A nanobody against a Novosphingobium gamma-glutamylcyclotransferase

The target was a gamma-glutamylcyclotransferase from Novosphingobium, and the binder was a 120-residue nanobody, numbered here sequentially along its chain. All structures and binding outcomes below came from computation, and none was measured.

Target sequence: MTGVRGRLFFFYGTLTHEHDNPTSAAAMRLLEPIGHGAVRGELRVVAHGAGWYPVLTPRRQGGWVQGWLYSPRQGFDRRILAQFDRYEEADRRWPEYRRKRVNVRIGVRRVLAEAYIHARALHPGLKRVPSGDFSAFVARCGAKSFASGTGKGARR

Starting nanobody: DVQLVESGGGLVQPGGSLRLSCAASGDISRFKFVGWYRQAPGKQRELVATIVGKFNHEYADSVKGRFTISRDNAKNTVYLQMNSLRPEDTAVYYCNALKFRGDPRDTEYWGQGTLVTVSS

Predicted complex (target, then binder):
Amino acid sequence: MTGVRGRLFFFYGTLTHEHDNPTSAAAMRLLEPIGHGAVRGELRVVAHGAGWYPVLTPRRQGGWVQGWLYSPRQGFDRRILAQFDRYEEADRRWPEYRRKRVNVRIGVRRVLAEAYIHARALHPGLKRVPSGDFSAFVARCGAKSFASGTGKGARR
Amino acid sequence: DVQLVESGGGLVQPGGSLRLSCAASGDISRFKFVGWYRQAPGKQRELVATIVGKFNHEYADSVKGRFTISRDNAKNTVYLQMNSLRPEDTAVYYCNALKFRGDPRDTEYWGQGTLVTVSS
């Protein structure tokens, strides 16, 4: 009906209302958090500078990656979507992340939402987080999440 | 507490149309998830259509192009317009709503259902 405004988004890392992210703050104001949810898959993290950033690998079975489901507000359009794609560097030729649709569990229901998922081969530098909860991982480790200005997939 | 009451079910011939209504006793605009599910005899309850947030409308593959979900917040009502009905659409249809899924105390609300029978 409204093109990109009819899409839902699942964020499980630094692009959530639970993290300070000044690079994307204006774009995040055009998204409303509508529920805590999970995607079936594996969460891994990458150390970068003084912080961490997460990658999600969807699976048909196994554990769950925790995150938040978002619905666009009035004013969300293709320019705003492009800002998220640039932040995640998903508009590059060989991206670390691709924006894909995933099934998000909310309670007993499932909804289809777009998420930035890992698009490269796994390697030993990707540390598994068995809980699937990036915010809890960062809090427990006393480390900062990946800061603005460098993008989620900019550095290995 | 919110009560959901479905109406509009009945007997209809294949190819016909029905419009289901779900009246809520409270302010439906506060619900982030509203939808319709159905359960045929001997089968599990399945999703038919949902509205999530303000602009997202999703449908089961079996009903895409034939069914349309809508909501009228001023009337506290959710609708399901069902066109080109088929015998396999025969089921009890249930209205469902959830405010927000971030508080363990949030309650999922269900109506008691309305029967739709599609038969010649």
């Amino acid at each position: 009906m409204t093109g990109v405004r009819g899409r839902l988004f699942f964020f499980y890392g630094t692009l959530t209302h639970e993290h300070d992210n000044p690079t994307s703050a204006a774009a995040m104001r055009l998204l409303e958090p509508i529920g805590h949810g999970a995607v079936r898959g594996e969460l891994r993290v990458v150390a970068h500078g003084a912080g961490w950033y997460p990658v999600l690998t969807p699976r048909r079975q196994g554990g769950w990656v925790q995150g938040w489901l978002y619905s666009p507000r009035q004013g969300f359009d293709r320019r705003i979507l492009a800002q998220f794609d640039r932040y995640e560097e998903a508009d590059r030729r060989w991206p670390e992340y691709r924006r894909k649709r995933v099934n998000v569990r909310i309670g007993v229901r499932r909804v289809l939402a777009e998420a930035y998922i890992h698009a490269r081969a796994l390697h030993p530098g990707l540390k598994r987080v068995p809980s699937g909860d990036f915010s809890a991982f960062v809090a427990r480790c006393g480390a900062k999440s990946f800061a603005s200005g460098t993008g989620k997939g900019a550095r290995r | 507490d919110v009560q959901l009451v479905e109406s509009g079910g009945g007997l209809v011939q294949p190819g016909g149309s029905l419009r289901l209504s779900c009246a809520a006793s409270g302010d439906i605009s506060r619900f982030k998830f509203v939808g319709w599910y159905r359960q045929a005899p001997g089968k599990q309850r399945e999703l038919v259509a949902t509205i999530v947030g303000k602009f997202n409308h999703e449908y089961a593959d079996s009903v895409k192009g034939r069914f349309t979900i809508s909501r009228d917040n001023a009337k506290n009502t959710v609708y399901l317009q069902m066109n080109s009905l088929r015998p396999e659409d025969t089921a009890v249809y249930y209205c469902n709503a959830l405010k927000f899924r971030g508080d363990p105390r949030d309650t999922e609300y269900w109506g008691q259902g309305t029967l739709v029978t599609v038969s010649s």

The site spanned several target strands and their neighbours, mixing the hydrophobic Leu8, Ile34, Trp68, Leu69 and Ile106 with the charged Arg5, Glu32 and Arg109. The binder's CDR1 lay over the target's Glu32 and Ile34, CDR2 met the N-terminal segment, and CDR3 reached from Trp68 to Arg109. Each variant was made from, and compared with, the best design so far, called the parent.

With p.Phe55Tyr in CDR2 and p.Glu108Asp in CDR3, the binder was predicted to bind far better. Phe55 had touched only the target's Arg5, whereas tyrosine also reached Pro72 and Arg73. The shorter Asp108 kept the salt bridge to the target's Arg109 and now lay against its Val108, hydrogen bonding to the backbone. The binder's Leu98 also met the target's Ile106. Either substitution could have driven the gain, and both were carried forward.

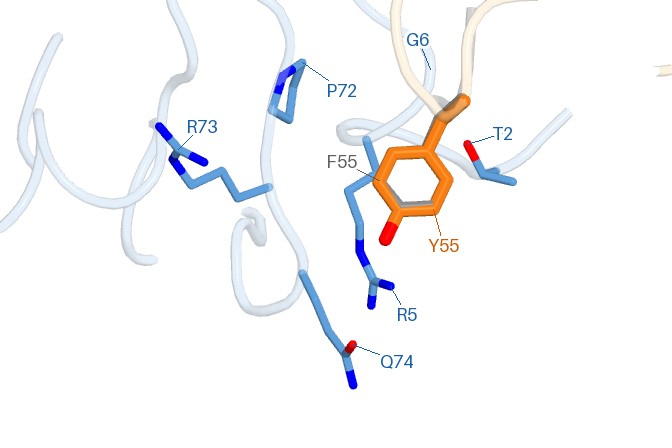
The p.Phe55Tyr substitution near the target's Arg5, Pro72 and Arg73, with the old side chain gray, the new one orange and target residues blue. Only one of the repeated predictions is pictured each time, with dashes for its possible hydrogen bonds; the text follows the consensus of the predictions, so the two can differ.

The affinity of the variant combining p.Lys32Leu in CDR1 with p.Tyr55Glu was estimated to be far below the parent's. Lys32 had paired with the target's Glu32, and Tyr55 had rested on its Arg5, Pro72 and Arg73. The variant gave up both a positive charge and a ring, and could not be placed reliably on the target.

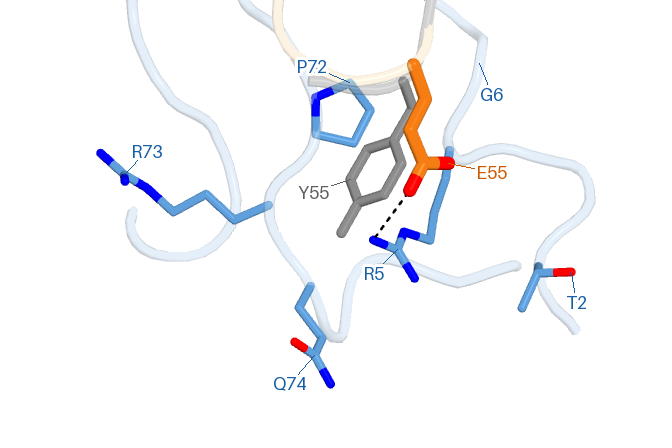
The p.Tyr55Glu substitution with the target's Arg5, Pro72 and Arg73.

For p.Phe100Arg in CDR3, binding was expected to be much weaker than the parent's. The ring had covered the target's Pro33, Ile34, Gly35 and Trp68, but arginine found no stable partner, and the binder's Asp108 lost its backbone hydrogen bond. In this parent, a flexible, charged side chain apparently could not replace the ring's packing.

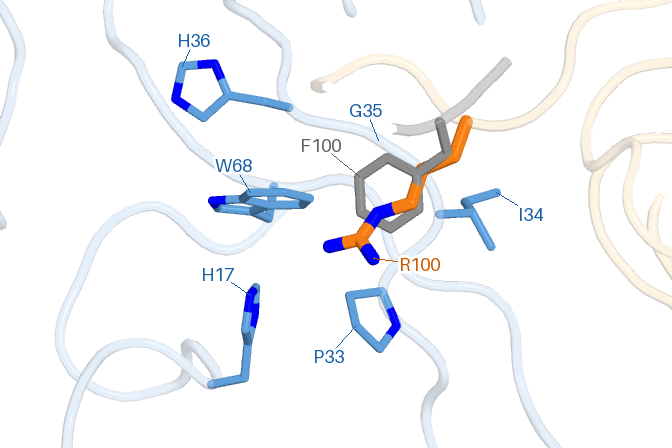
The p.Phe100Arg substitution with the target's Pro33, Ile34, Gly35 and Trp68.

The CDR2 substitution p.Asn56Thr was expected to weaken binding. Like asparagine, threonine hydrogen bonded to the backbone of the target's Gly6 and leaned on Leu8, so the contacts did not explain the decline.

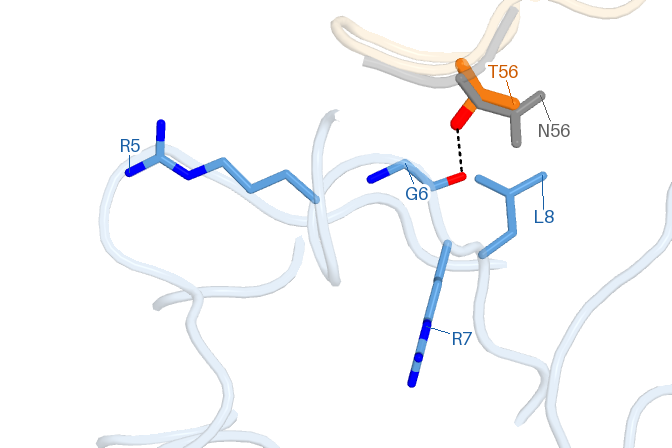
The p.Asn56Thr substitution with the target's Gly6 and Leu8.

The modelled interface with p.Phe33Tyr in CDR1 and p.Tyr55Asn was far worse than the parent's. Phe33 had sat among the target's Ile34, Leu69, Ile106 and Arg109; tyrosine kept only Arg109 and added Val111. Asn55 retained the target's Arg5 but not Pro72 or Arg73. The binder's Tyr37 gained a hydrogen bond to the target's Arg109, while Leu98 and Asp108 lost contacts. A hydroxyl in a hydrophobic patch and a missing ring were both plausible causes.

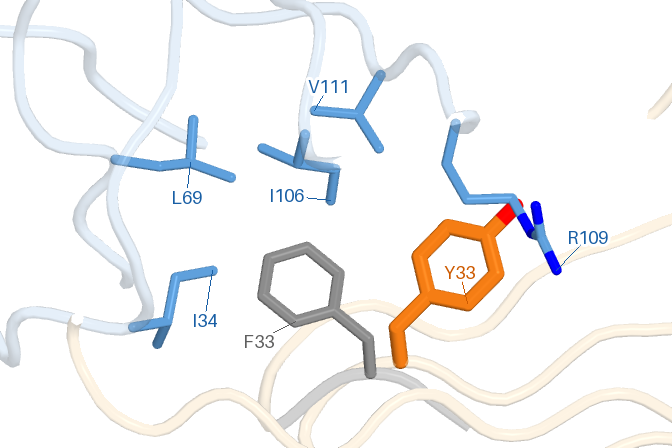
The p.Phe33Tyr substitution with the target's Ile34, Leu69, Ile106, Arg109 and Val111.

The p.Pro104Arg variant, altered in CDR3, showed improved binding in the model. Proline had only grazed the target's His36. Arginine lay along His36 and Trp68 and formed salt bridges with the target's Glu18 and Asp133, suggesting that its length and charge recruited an unused acidic pair. This variant became the parent.

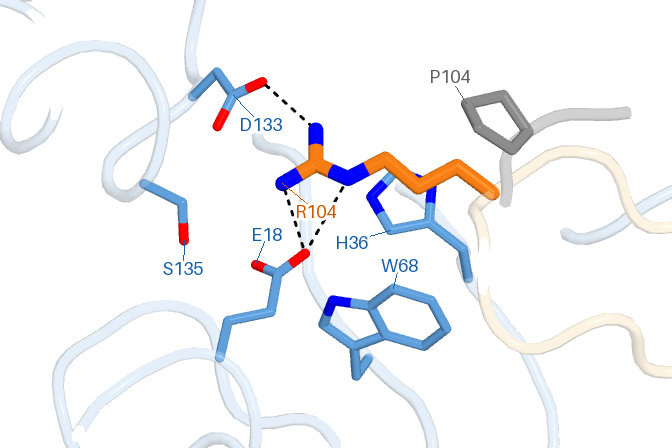
The p.Pro104Arg substitution with the target's Glu18, His36, Trp68 and Asp133.

With p.Phe100Tyr and p.Asp103Thr in CDR3, the binder was predicted to bind about as well as the parent. Tyr100 kept the target's Pro33, Ile34 and Gly35 but left Trp68. Asp103 had merely brushed the target's Trp68, and threonine was similarly peripheral, skimming that residue and His36. Neither substitution was retained.

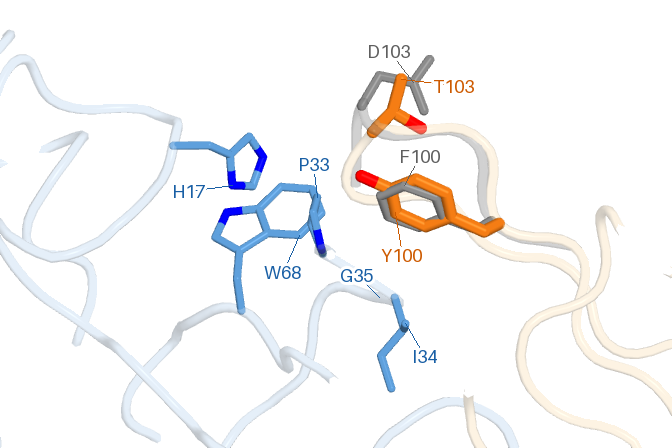
The p.Phe100Tyr and p.Asp103Thr substitutions near the target's Pro33, Ile34, Gly35 and Trp68.

The affinity of the CDR2 variant with p.Val52Tyr and p.Gly53Tyr was estimated to be much lower than the parent's. Tyr52 added the target's Val111 to the existing Leu8 contact. Where glycine had hardly touched, Tyr53 pressed on the target's Glu32, Ile34 and Ser71 and hydrogen bonded to Glu32. However, the binder's Asn56 lost the target's Leu8, and its Leu98 lost Arg109. Two adjacent rings may have crowded the site despite their new contacts.

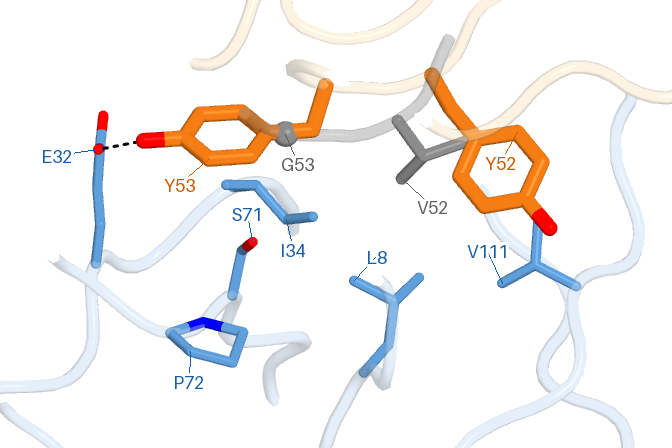
The p.Val52Tyr and p.Gly53Tyr substitutions with the target's Leu8, Glu32, Ile34, Ser71 and Val111.

For p.Asn56Thr on the Arg104 parent, weaker binding was expected. Threonine kept the hydrogen bond to the target's Gly6 but lost Leu8. That loss was unlikely to be the whole cause, since the earlier decline had occurred without it.

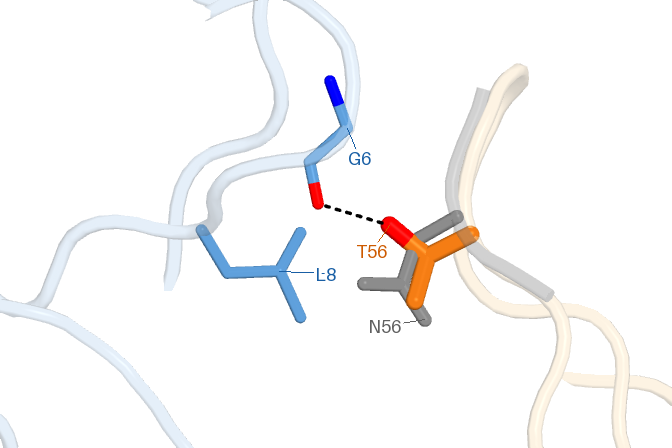
The p.Asn56Thr substitution beside the target's Gly6 and Leu8.

The substitution p.Asp108Leu was expected to weaken binding greatly. Aspartate had engaged both the target's Arg109 and the backbone of its Val108. Leucine, similar in size but nonpolar, could form neither bond, and no dependable binding arrangement emerged. The carboxylate therefore appeared to be an anchor.

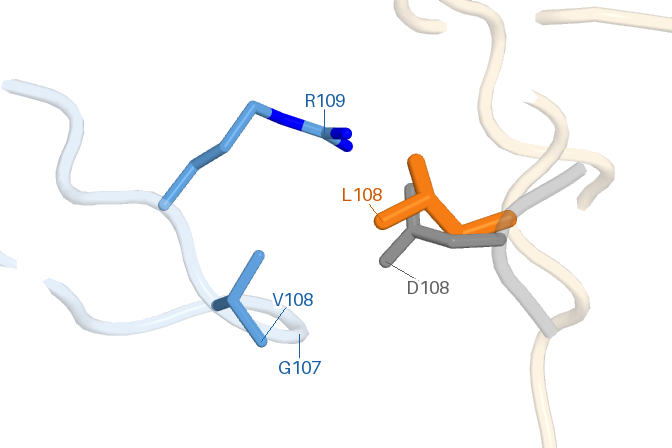
The p.Asp108Leu substitution with the target's Gly107, Val108 and Arg109.

The modelled interface with p.Phe33Ile and the CDR3 substitution p.Asp106Leu was better than the parent's. Ile33 preserved the ring's contacts with the target's Ile34, Ile106 and Arg109. Leu106 traded a hydrogen bond to the backbone of the target's His36 for packing against its Ile106. The binder's Val52 also reached the target's Ile34, although Leu98 and Phe100 lost their contacts with Arg109 and Gly35, respectively. Aliphatic side chains seemed to suit this patch, but their shares of the gain could not be separated. Both were carried forward.

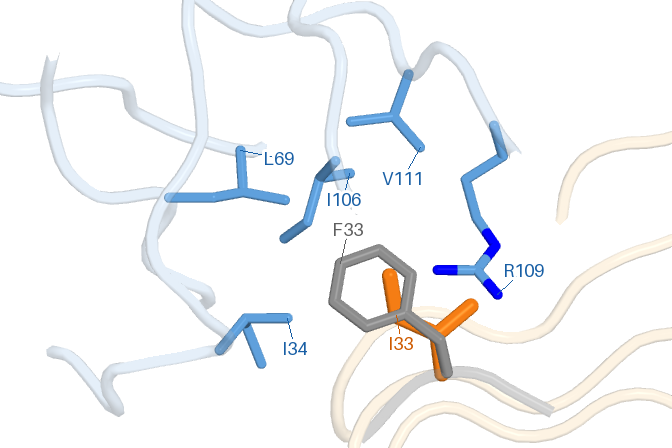
The p.Phe33Ile substitution with the target's Ile34, Leu69, Ile106 and Arg109.

The p.Leu106Tyr variant showed reduced binding in the model. Tyrosine kept leucine's contact with the target's Ile106 and added packing and a backbone hydrogen bond at Gly107. Meanwhile, the binder's Phe100 slid from the target's Pro33 and Ile34 to Gly35. The larger ring may have disturbed the seating of CDR3.

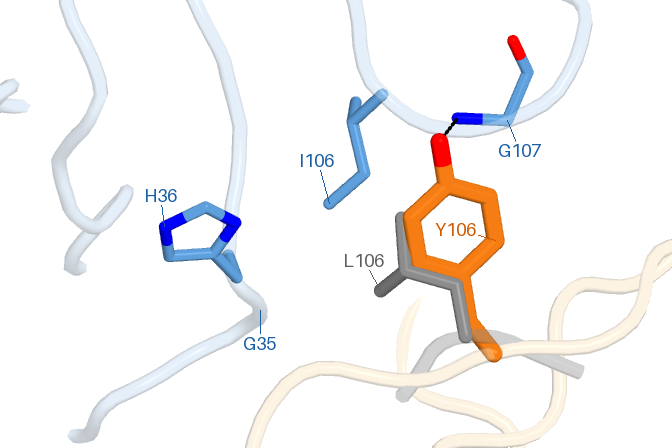
The p.Leu106Tyr substitution with the target's His36, Ile106 and Gly107.

With p.Asn56Thr on the Ile33 and Leu106 parent, the binder was predicted to bind less well. Its contacts with the target's Gly6 and Leu8 survived, while the binder's Val52 lost the target's Ile34. Across these parents, threonine's branched shape may have suited the loop less well than asparagine, though no consistent contact change showed why.

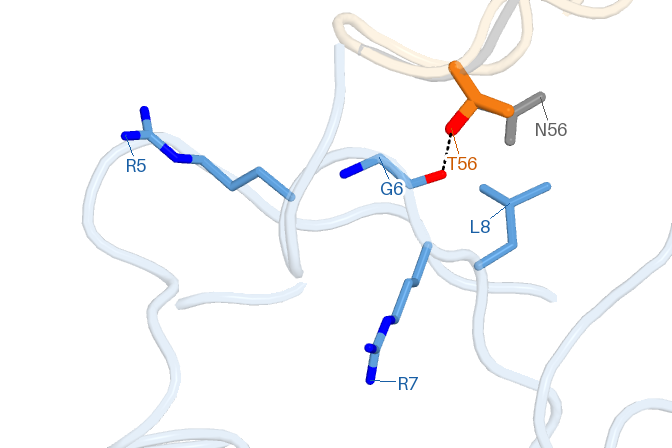
The p.Asn56Thr substitution near the target's Arg5, Gly6 and Leu8.

The affinity of the CDR3 variant with p.Leu98Tyr and p.Leu106Tyr was estimated to be close to the parent's. Both leucines had touched the target's Ile106. Tyr98 now spread across Gly35, Ile106, Gly107 and Arg109, while Tyr106 met only Gly107. Since Tyr106 alone had been unfavourable, the broader reach of Tyr98 apparently compensated for it. The parent was kept.

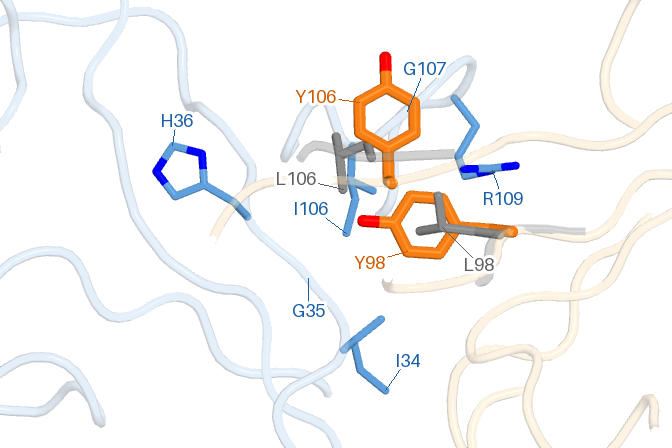
The p.Leu98Tyr and p.Leu106Tyr substitutions with the target's Gly35, Ile106, Gly107 and Arg109.

For p.Lys32Asn together with p.Asn56Thr, binding was expected to be far weaker than the parent's. Asn32 still touched the target's Ile34 but lost the salt bridge to its Glu32. Thr56 kept the target's Gly6 and Leu8, while the binder's Asp108 came away from Val108. The decline exceeded that of Thr56 alone on this parent, pointing to a real contribution from the lysine.

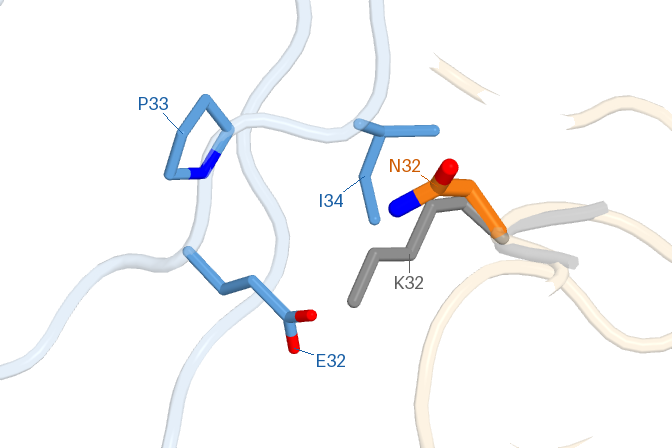
The p.Lys32Asn substitution with the target's Glu32, Pro33 and Ile34.

The pair p.Gly53Ala and p.Tyr55Trp was expected to weaken binding. Alanine turned a glancing contact with the target's Ile34 into packing. Tryptophan kept the target's Arg5 and hydrogen bonded to the backbone of Pro72, but lost tyrosine's packing on Pro72 and Arg73. Added bulk at either position could have been responsible.

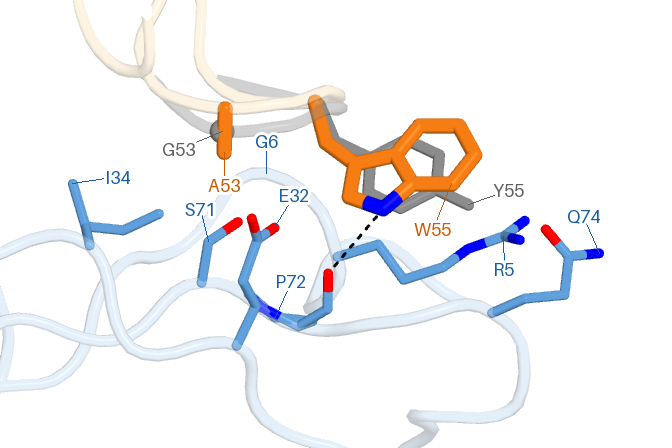
The p.Gly53Ala and p.Tyr55Trp substitutions with the target's Arg5, Ile34, Ser71 and Pro72.

The modelled interface with p.Phe100Arg on the current parent was about equal to the parent's. Here the ring had covered only the target's Pro33 and Ile34, and arginine replaced that packing with a hydrogen bond to the Pro33 backbone and contact with Trp68. The binder's Arg104 gained a hydrogen bond to the target's His36, while its Asp103 approached the like-charged Glu18. The contrast with the earlier large loss suggested that the ring mattered less in this remodelled CDR3. Phenylalanine was retained.

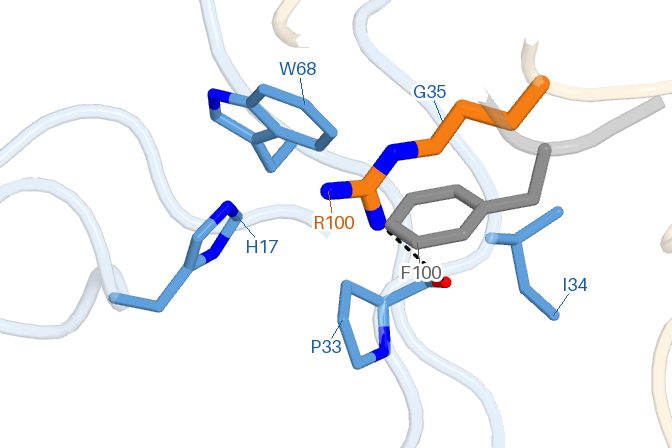
The p.Phe100Arg substitution near the target's Pro33, Ile34 and Trp68.

The variant with p.Asn56Thr and p.Leu98Tyr showed reduced binding in the model. Thr56 kept the target's Gly6 and Leu8. Tyr98 added the target's Gly35 to its Ile106 contact, but the binder's Leu106 lost that isoleucine and Val52 lost the target's Ile34. The result resembled Thr56 alone, with no evident rescue by Tyr98.

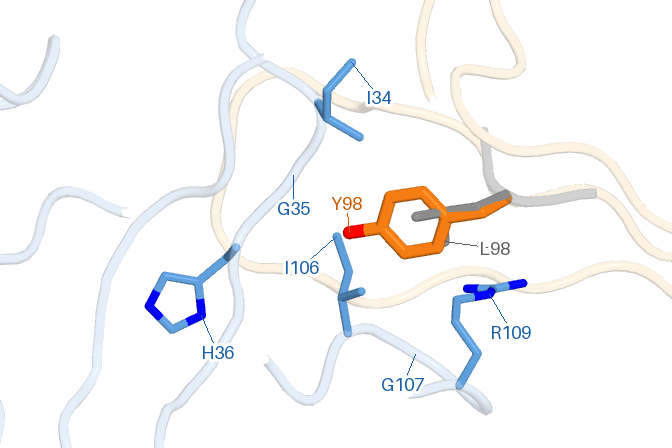
The p.Leu98Tyr substitution with the target's Gly35, Ile106, Gly107 and Arg109.

The best design overall carried p.Phe33Ile, p.Phe55Tyr, p.Pro104Arg, p.Asp106Leu and p.Glu108Asp. It was predicted to bind far better than the starting nanobody, with a confidently modelled interface.

Final nanobody: DVQLVESGGGLVQPGGSLRLSCAASGDISRFKIVGWYRQAPGKQRELVATIVGKYNHEYADSVKGRFTISRDNAKNTVYLQMNSLRPEDTAVYYCNALKFRGDRRLTDYWGQGTLVTVSS

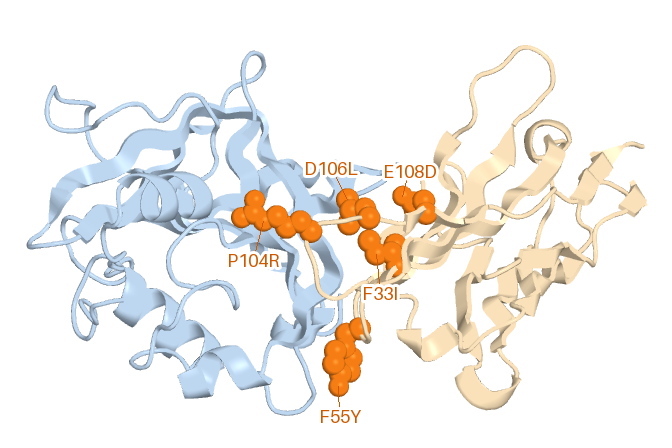
The whole final complex, with the target pale blue, the binder pale orange and side chains that differ from the start as orange spheres.

The predictions favoured a hydrophobic centre surrounded by matched charges. The binder's Ile33, Val52, Leu98, Phe100 and Leu106 together covered the target's Ile34 and Ile106. Around them, the binder's Lys32 paired with the target's Glu32, Arg104 with Glu18 and Asp133, and Asp108 with Arg109 and the Val108 backbone. The binder's Asn96 added a hydrogen bond to that same arginine, and its Trp110 rested on the target's Val108. In CDR2, the preferred arrangement was Tyr55 against the target's Arg5, Pro72 and Arg73, with Asn56 at Gly6 and Leu8.

The predictions argued against removing the charge at binder position 32 or 108, and against threonine at 56 or tyrosine alone at 106. Variants with added bulk at 52 and 53, tyrosine at 33, or a replacement for Tyr55 also fared worse, though these changes were only tested in pairs. Position 100 accepted arginine in one parent but not another, making phenylalanine the safer choice. Extra contacts alone did not ensure better predicted binding, and several variants that gained them gave up established ones elsewhere.